Designing a Minibinder for a Phage Tail Assembly Protein

How does a small protein grip a surface where oily side chains lie among carboxylates? It has to cover the former without stranding the latter away from water or a polar partner. That was the problem posed by our target, a phage tail assembly protein from Cyanobacteriota.

The target sequence was: MDDSMGFAFVLPKGLVDEGGKVHREGVMRFATAKDEIIGDRHPNVFDYPDYRALVMLSRTIEQLGTLPSVTPEALENLFLVDLDYLLDLYNSINPAEAELVMLGE

The starting binder, a helical design of 68 residues, was: SEPESEEELSAIQAVLRFFHNNPSKRELLRRLAADGVSIREVVRFLLARREGDPEAEEFMRRYGLLPQ

Backbone model:
Amino acid sequence: MDDSMGFAFVLPKGLVDEGGKVHREGVMRFATAKDEIIGDRHPNVFDYPDYRALVMLSRTIEQLGTLPSVTPEALENLFLVDLDYLLDLYNSINPAEAELVMLGE
Amino acid sequence: SEPESEEELSAIQAVLRFFHNNPSKRELLRRLAADGVSIREVVRFLLARREGDPEAEEFMRRYGLLPQ
């Protein structure tokens, strides 16, 4: 696997799709300014701002197993341990305002 | 699959917010991971609890998701 394009990962438990297949291996890339804009403007985020986390994951996960596409709706099936893993990975790759906001964290 | 209702989106929001804001999150995650609990499962029980389902109430109590 060529890692010049992103960061390979393996989910602790794996995402179970509608056919019962488990998807564990994936690749996450850096978020771009375009991704941030799409996350902010997603229809569900206007009234439900915490949904932004699923949108950003769906944008930046380039591949997860053999899923034909990684959508926020698909990620709603995540086990909670896998969600925490992915959020931690995302934040380590894409730190926001780290010096001003994250003092002491 | 079908479009999400406002009730479903509100429940998903509550799960994500609780997850981010709970200082005992690591212990909760360990228990939920051991039992293989997904976002959709918690959402399903939140909605069922609103209808008075005693199984949903027991689920929430088991994982400490609701005040006593």

All structures and outcomes here were computed predictions, and none was measured. Each round made replacements in the running best. Replaced residues always belong to the binder, and their contact partners to the target.

We began with E4T/S38T, both in loops. E4 sat near the target's like-charged E73 and E76, while S38 rested on F79. The mutant was predicted to bind more avidly than the starting design and became the running best. T4 hydrogen-bonded to E76, and T38 reached L78 as well as F79. Less repulsion, better packing or both could have helped.

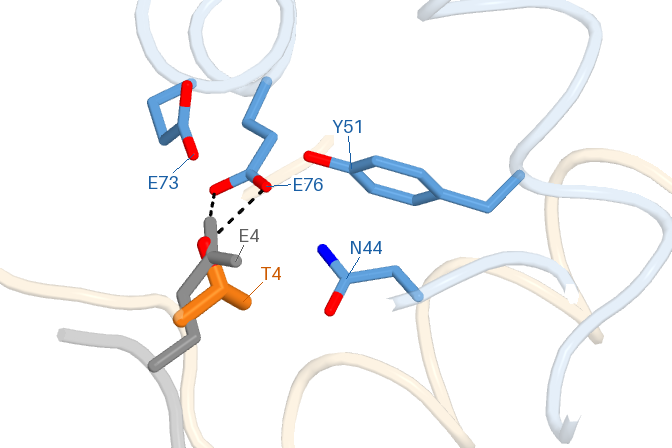
E4T near target E73 and E76, with the old side chain gray, the new one orange and target residues blue. Dashes in these pictures mark polar contacts in a single prediction; the discussion ignores those that don't recur across predictions.

Next came L9D in helix 1, where leucine lay against target N44, Y48 and Y51. The swap gave a far weaker predicted binder. Aspartate kept only Y48 and sat near E76, probably trading hydrophobic packing for charge repulsion.

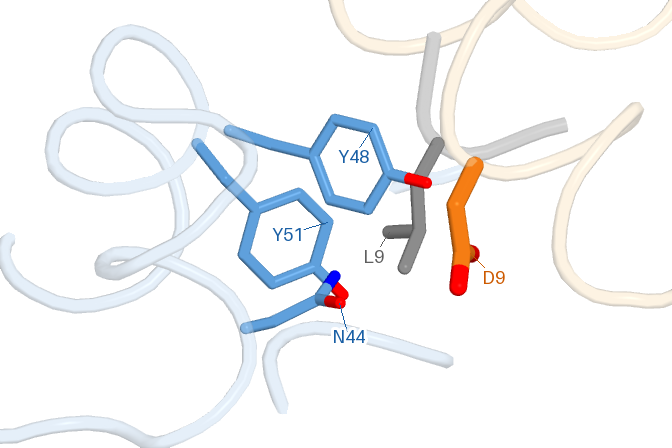
L9D beside target N44, Y48 and Y51.

Round three tried L29Y/V42S. L29 in helix 2 touched target D84, and V42 in helix 3 grazed L80. When these were made, predicted binding went down sharply. Both new residues kept similar contacts, although binder I39 lost its packing against L78. The contacts did not readily explain so large a drop.

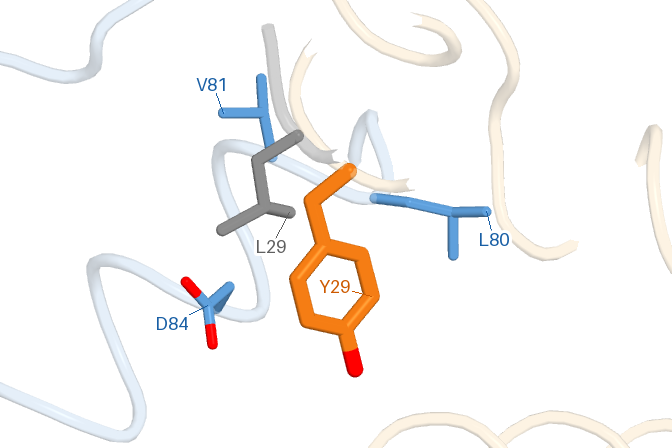
L29Y beside target L80, V81 and D84.

Then came E6D/A33I. E6 in helix 1 packed against and hydrogen-bonded to target Y48, near the like-charged D47. A33 in helix 2 touched V81 and made a backbone hydrogen bond to K13. With this pair, the modelled binder appeared to bind less tightly. D6 kept only its backbone bond to Y48, and I33 lost the K13 bond; either loss may have mattered.

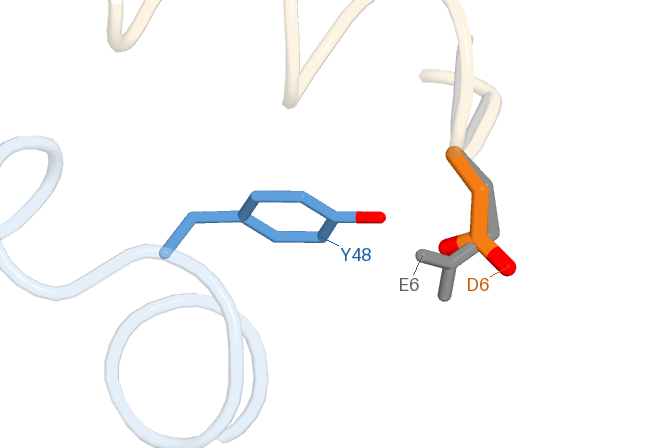
E6D beside target Y48.

In L16Y/L29F, the helix 1 leucine had touched target D50, L54 and L83, and L29 had touched D84. This mutant was expected to bind far less avidly. Y16 exchanged both target leucines for A53, while F29 added L80. Perhaps the rings fitted poorly, but the pair did not reveal which was responsible.

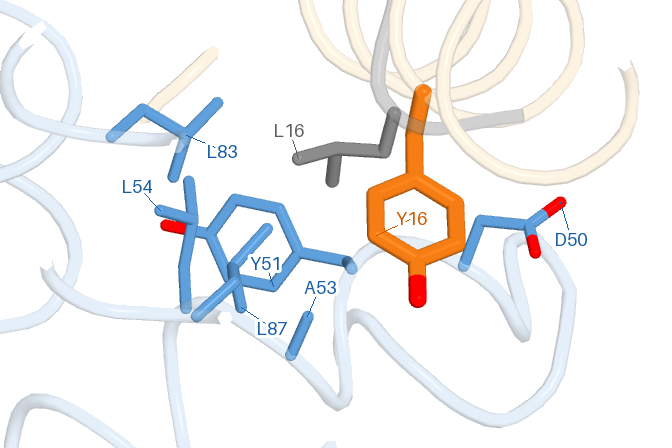
L16Y among target D50, A53, L54 and L83.

Round six combined H20K/V37M. H20 in helix 1 only brushed target D50, while loop residue V37 held L80 through packing and a backbone hydrogen bond. The binder ended up with about the same predicted binding, and neither replacement was kept. K20 formed a salt bridge with D50, but M37 lost the packing, so a gain may have offset a loss.

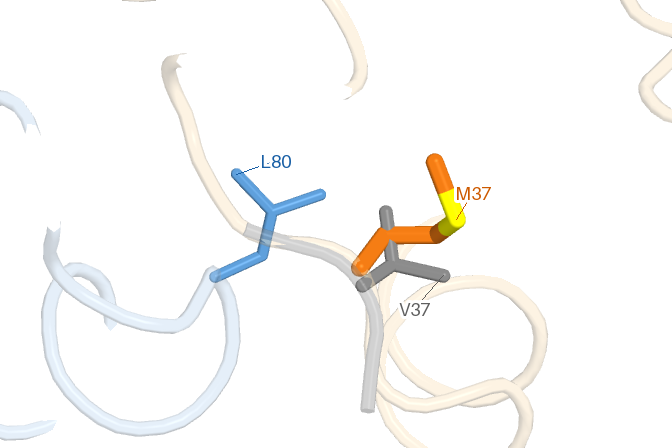
V37M beside target L80.

H20R alone then replaced that histidine at the edge of target D50. Predicted binding went up, and this became the running best. Arginine formed a salt bridge with D50 and no other contacts changed, making the charge pair the likely reason.

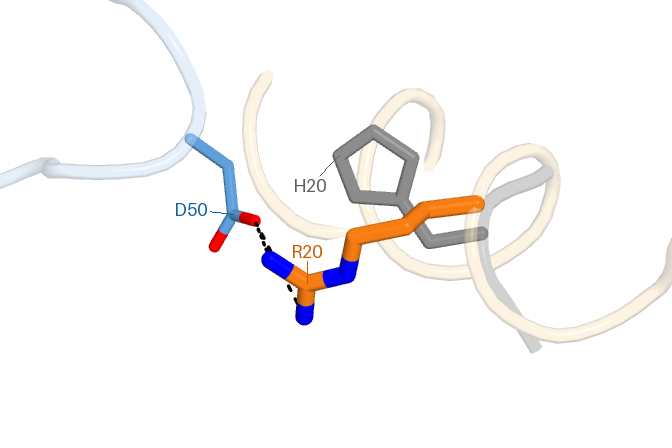
H20R beside target D50.

V37Q revisited the loop valine lying against target L80. With it, the modelled binder appeared to bind much less tightly. The backbone bond survived, but the packing disappeared, as did binder A33's bond to K13 and I39's packing against L78. A polar side chain may have unsettled this loop.

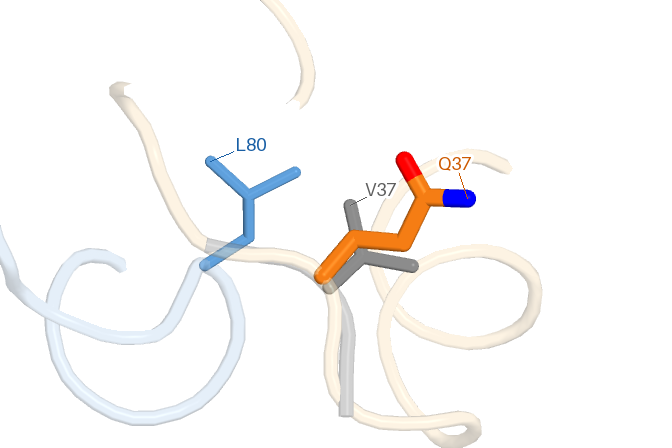
V37Q beside target L80.

Round nine tested Q13Y/L32M. Q13 in helix 1 touched target Y48 and D50 and hydrogen-bonded to D50's backbone; L32 in helix 2 leaned on L80. The mutant was predicted to bind far less avidly. Y13 gained P49 but gave up the hydrogen bond, while M32 still met L80. The missing bond or altered packing could have been the cause.

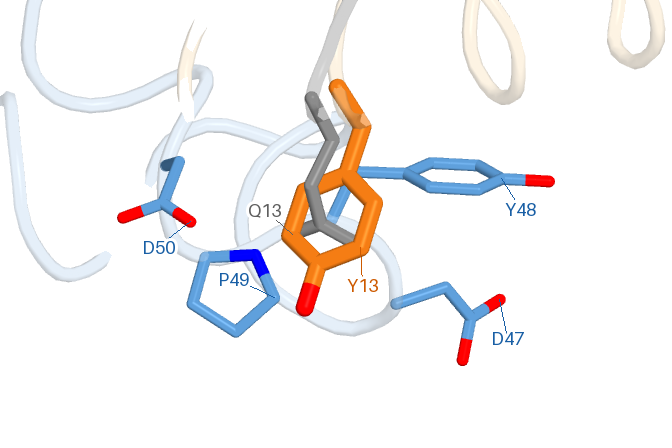
Q13Y beside target Y48, P49 and D50.

Next was F19L/G36N. F19 in helix 1 contacted target L80 and D84, whereas loop residue G36 scarcely reached K13 and F79. The swap produced a stronger predicted binder, which became the running best. L19 settled against L83, D84 and L87, and N36 hydrogen-bonded to K13 and rested on F79. Either the new hydrophobic fit or the added loop contacts might explain the gain.

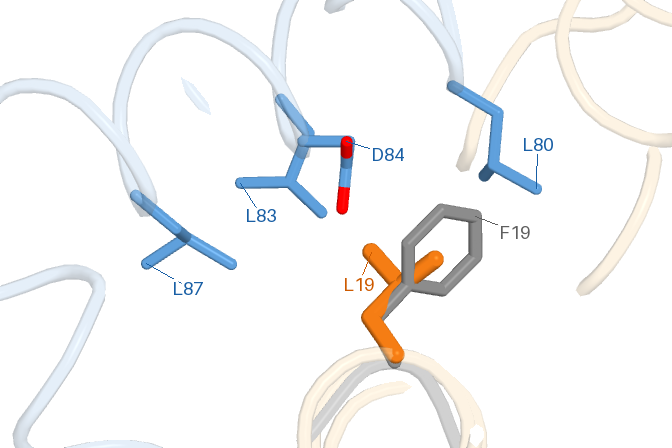
F19L among target L80, L83, D84 and L87.

R20K/L32I changed the arginine paired with target D50 and the leucine on L80. Once these were made, predicted binding fell steeply. K20 hardly reached D50 this time, and although I32 kept L80, binder A33 lost V81. Lysine may bridge less reliably than arginine, and isoleucine's branch near the backbone may have disturbed packing.

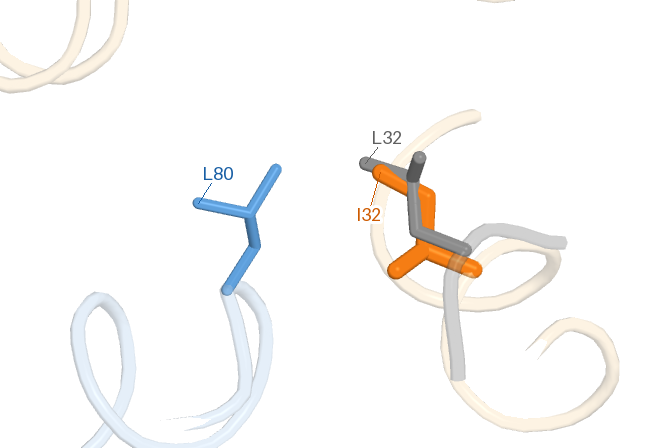
L32I beside target L80.

Round twelve made K25R/L32V. Loop residue K25 had formed a salt bridge with target D84, and L32 had covered L80. With these, the modelled binder appeared to bind much less tightly. Neither new residue held a steady contact. Valine was probably too short, and new salt bridges from binder R26 to D84 and D88 evidently did not compensate.

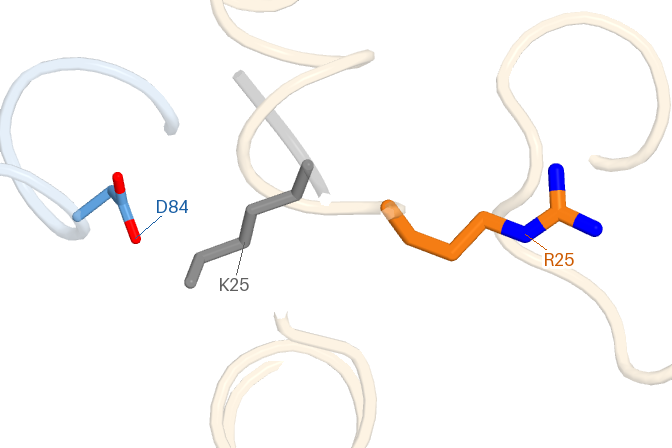
K25R beside target D84.

I39Q altered a helix 3 residue that touched target E76, L78, L80 and L83 and shared a backbone hydrogen bond with L78. The mutant was expected to bind about as well as the running best and was not kept. Glutamine retained that bond and added others to the backbones of L75 and E76, plausibly making up for lost packing.

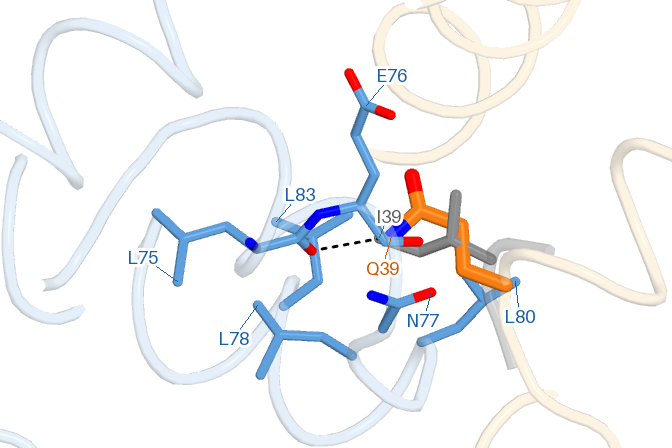
I39Q among target L75, E76, L78, L80 and L83.

Then came L19V/R20H, where leucine had touched target L83, D84 and L87, and arginine had paired with D50. The binder ended up far weaker in the prediction. V19 exchanged L87 for L80, and H20 made no lasting contact. Undoing H20R probably contributed, though valine's share was unknown.

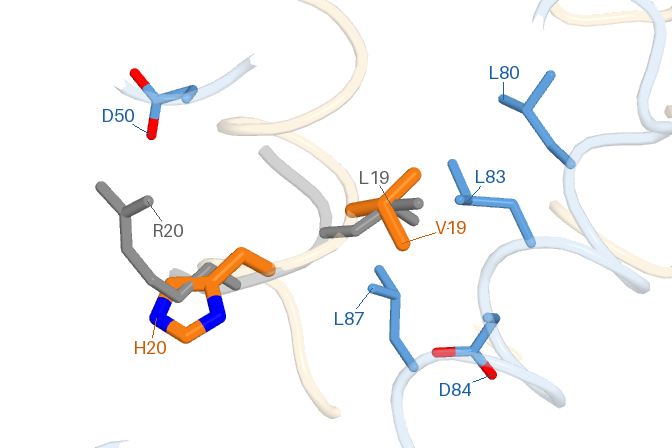
L19V/R20H near target D50, L80, L83, D84 and L87.

V37T put a hydroxyl on the loop residue whose backbone bonded to target L80. Predicted binding went down sharply. That bond remained, and binder L29 shifted from V81 to L80, which explained little. Since glutamine had also fared badly, while methionine was tolerated alongside H20K, polarity was a plausible cause.

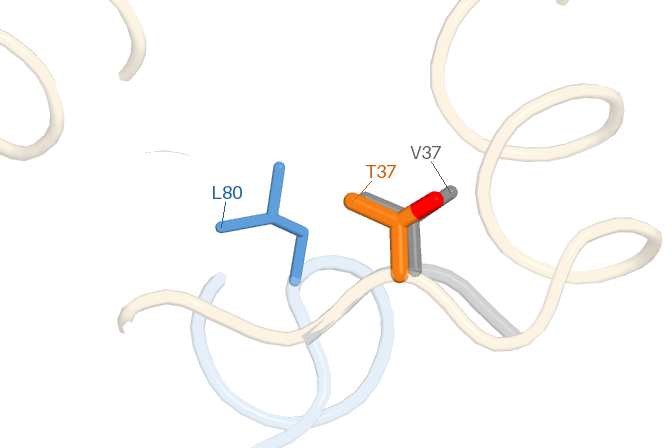
V37T beside target L80.

K25F/A33Q replaced the lysine paired with target D84 and the alanine contacting K13 and V81. With this pair, the modelled binder appeared to bind far less tightly. F25 lay against L80 instead, and Q33 kept the K13 bond but lost V81. Binder R26 picked up D84, apparently too little to offset the lost lysine bridge and helix 2 packing.

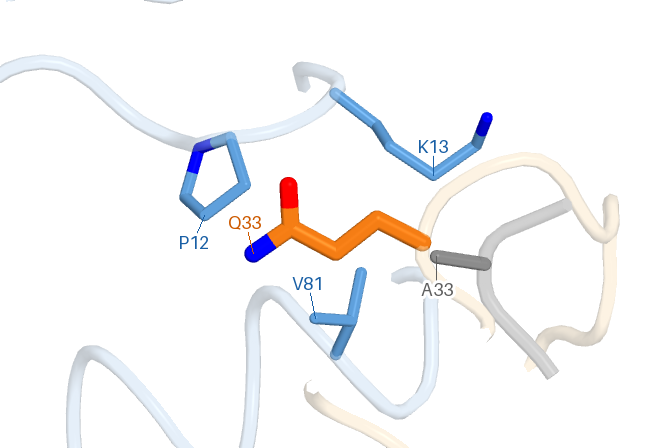
A33Q beside target P12, K13 and V81.

In R17N/L29R, the helix 1 arginine had formed a salt bridge with target D50, and L29 had touched V81 and D84. The mutant was predicted to bind far less avidly. N17 only grazed D50, while R29 paired with D84 and D88 but left V81. The new charge pairs seemingly could not repay those losses.

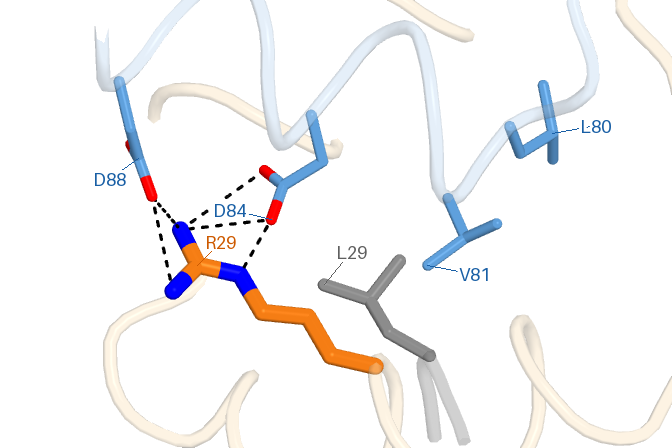
L29R among target L80, V81, D84 and D88.

The best design overall came from round ten, carried E4T/F19L/H20R/G36N/S38T, and was predicted to bind far better than the start.

Its sequence was: SEPTSEEELSAIQAVLRFLRNNPSKRELLRRLAADNVTIREVVRFLLARREGDPEAEEFMRRYGLLPQ

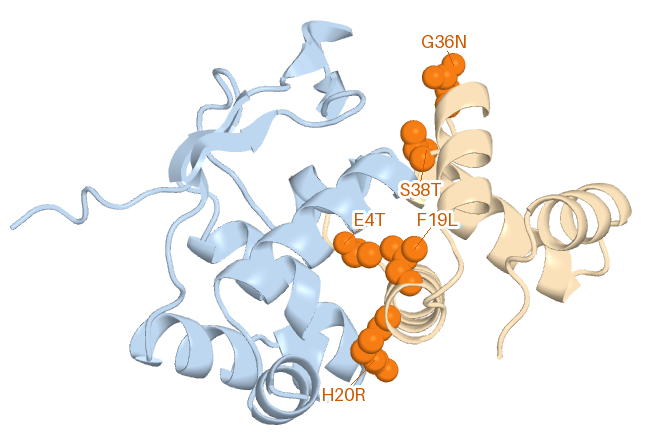
The final complex, with the target pale blue, the binder pale orange and side chains differing from the start as orange spheres.

So what did this target want? The predictions favored aliphatic side chains over its hydrophobic patches: binder L9 against target Y48 and Y51, L16 and L19 around L83, and L29, L32 and a small A33 around L80 and V81. They favored positive partners for its acids, with R17 and R20 at D50 and K25 at D84, and a neutral T4 beside E76. Hydrogen bonds from binder E6, Q13 and N36, and from the backbones of V37 and I39, rounded out the interface, with position 39 also accepting glutamine.

The predictions argued against an acid at position 9 and polar side chains at 37. Less certainly, because those replacements came in pairs, they disfavored aromatic rings at 13, 16, 25 and 29, any tested substitute for L32, and giving up established contacts for new salt bridges.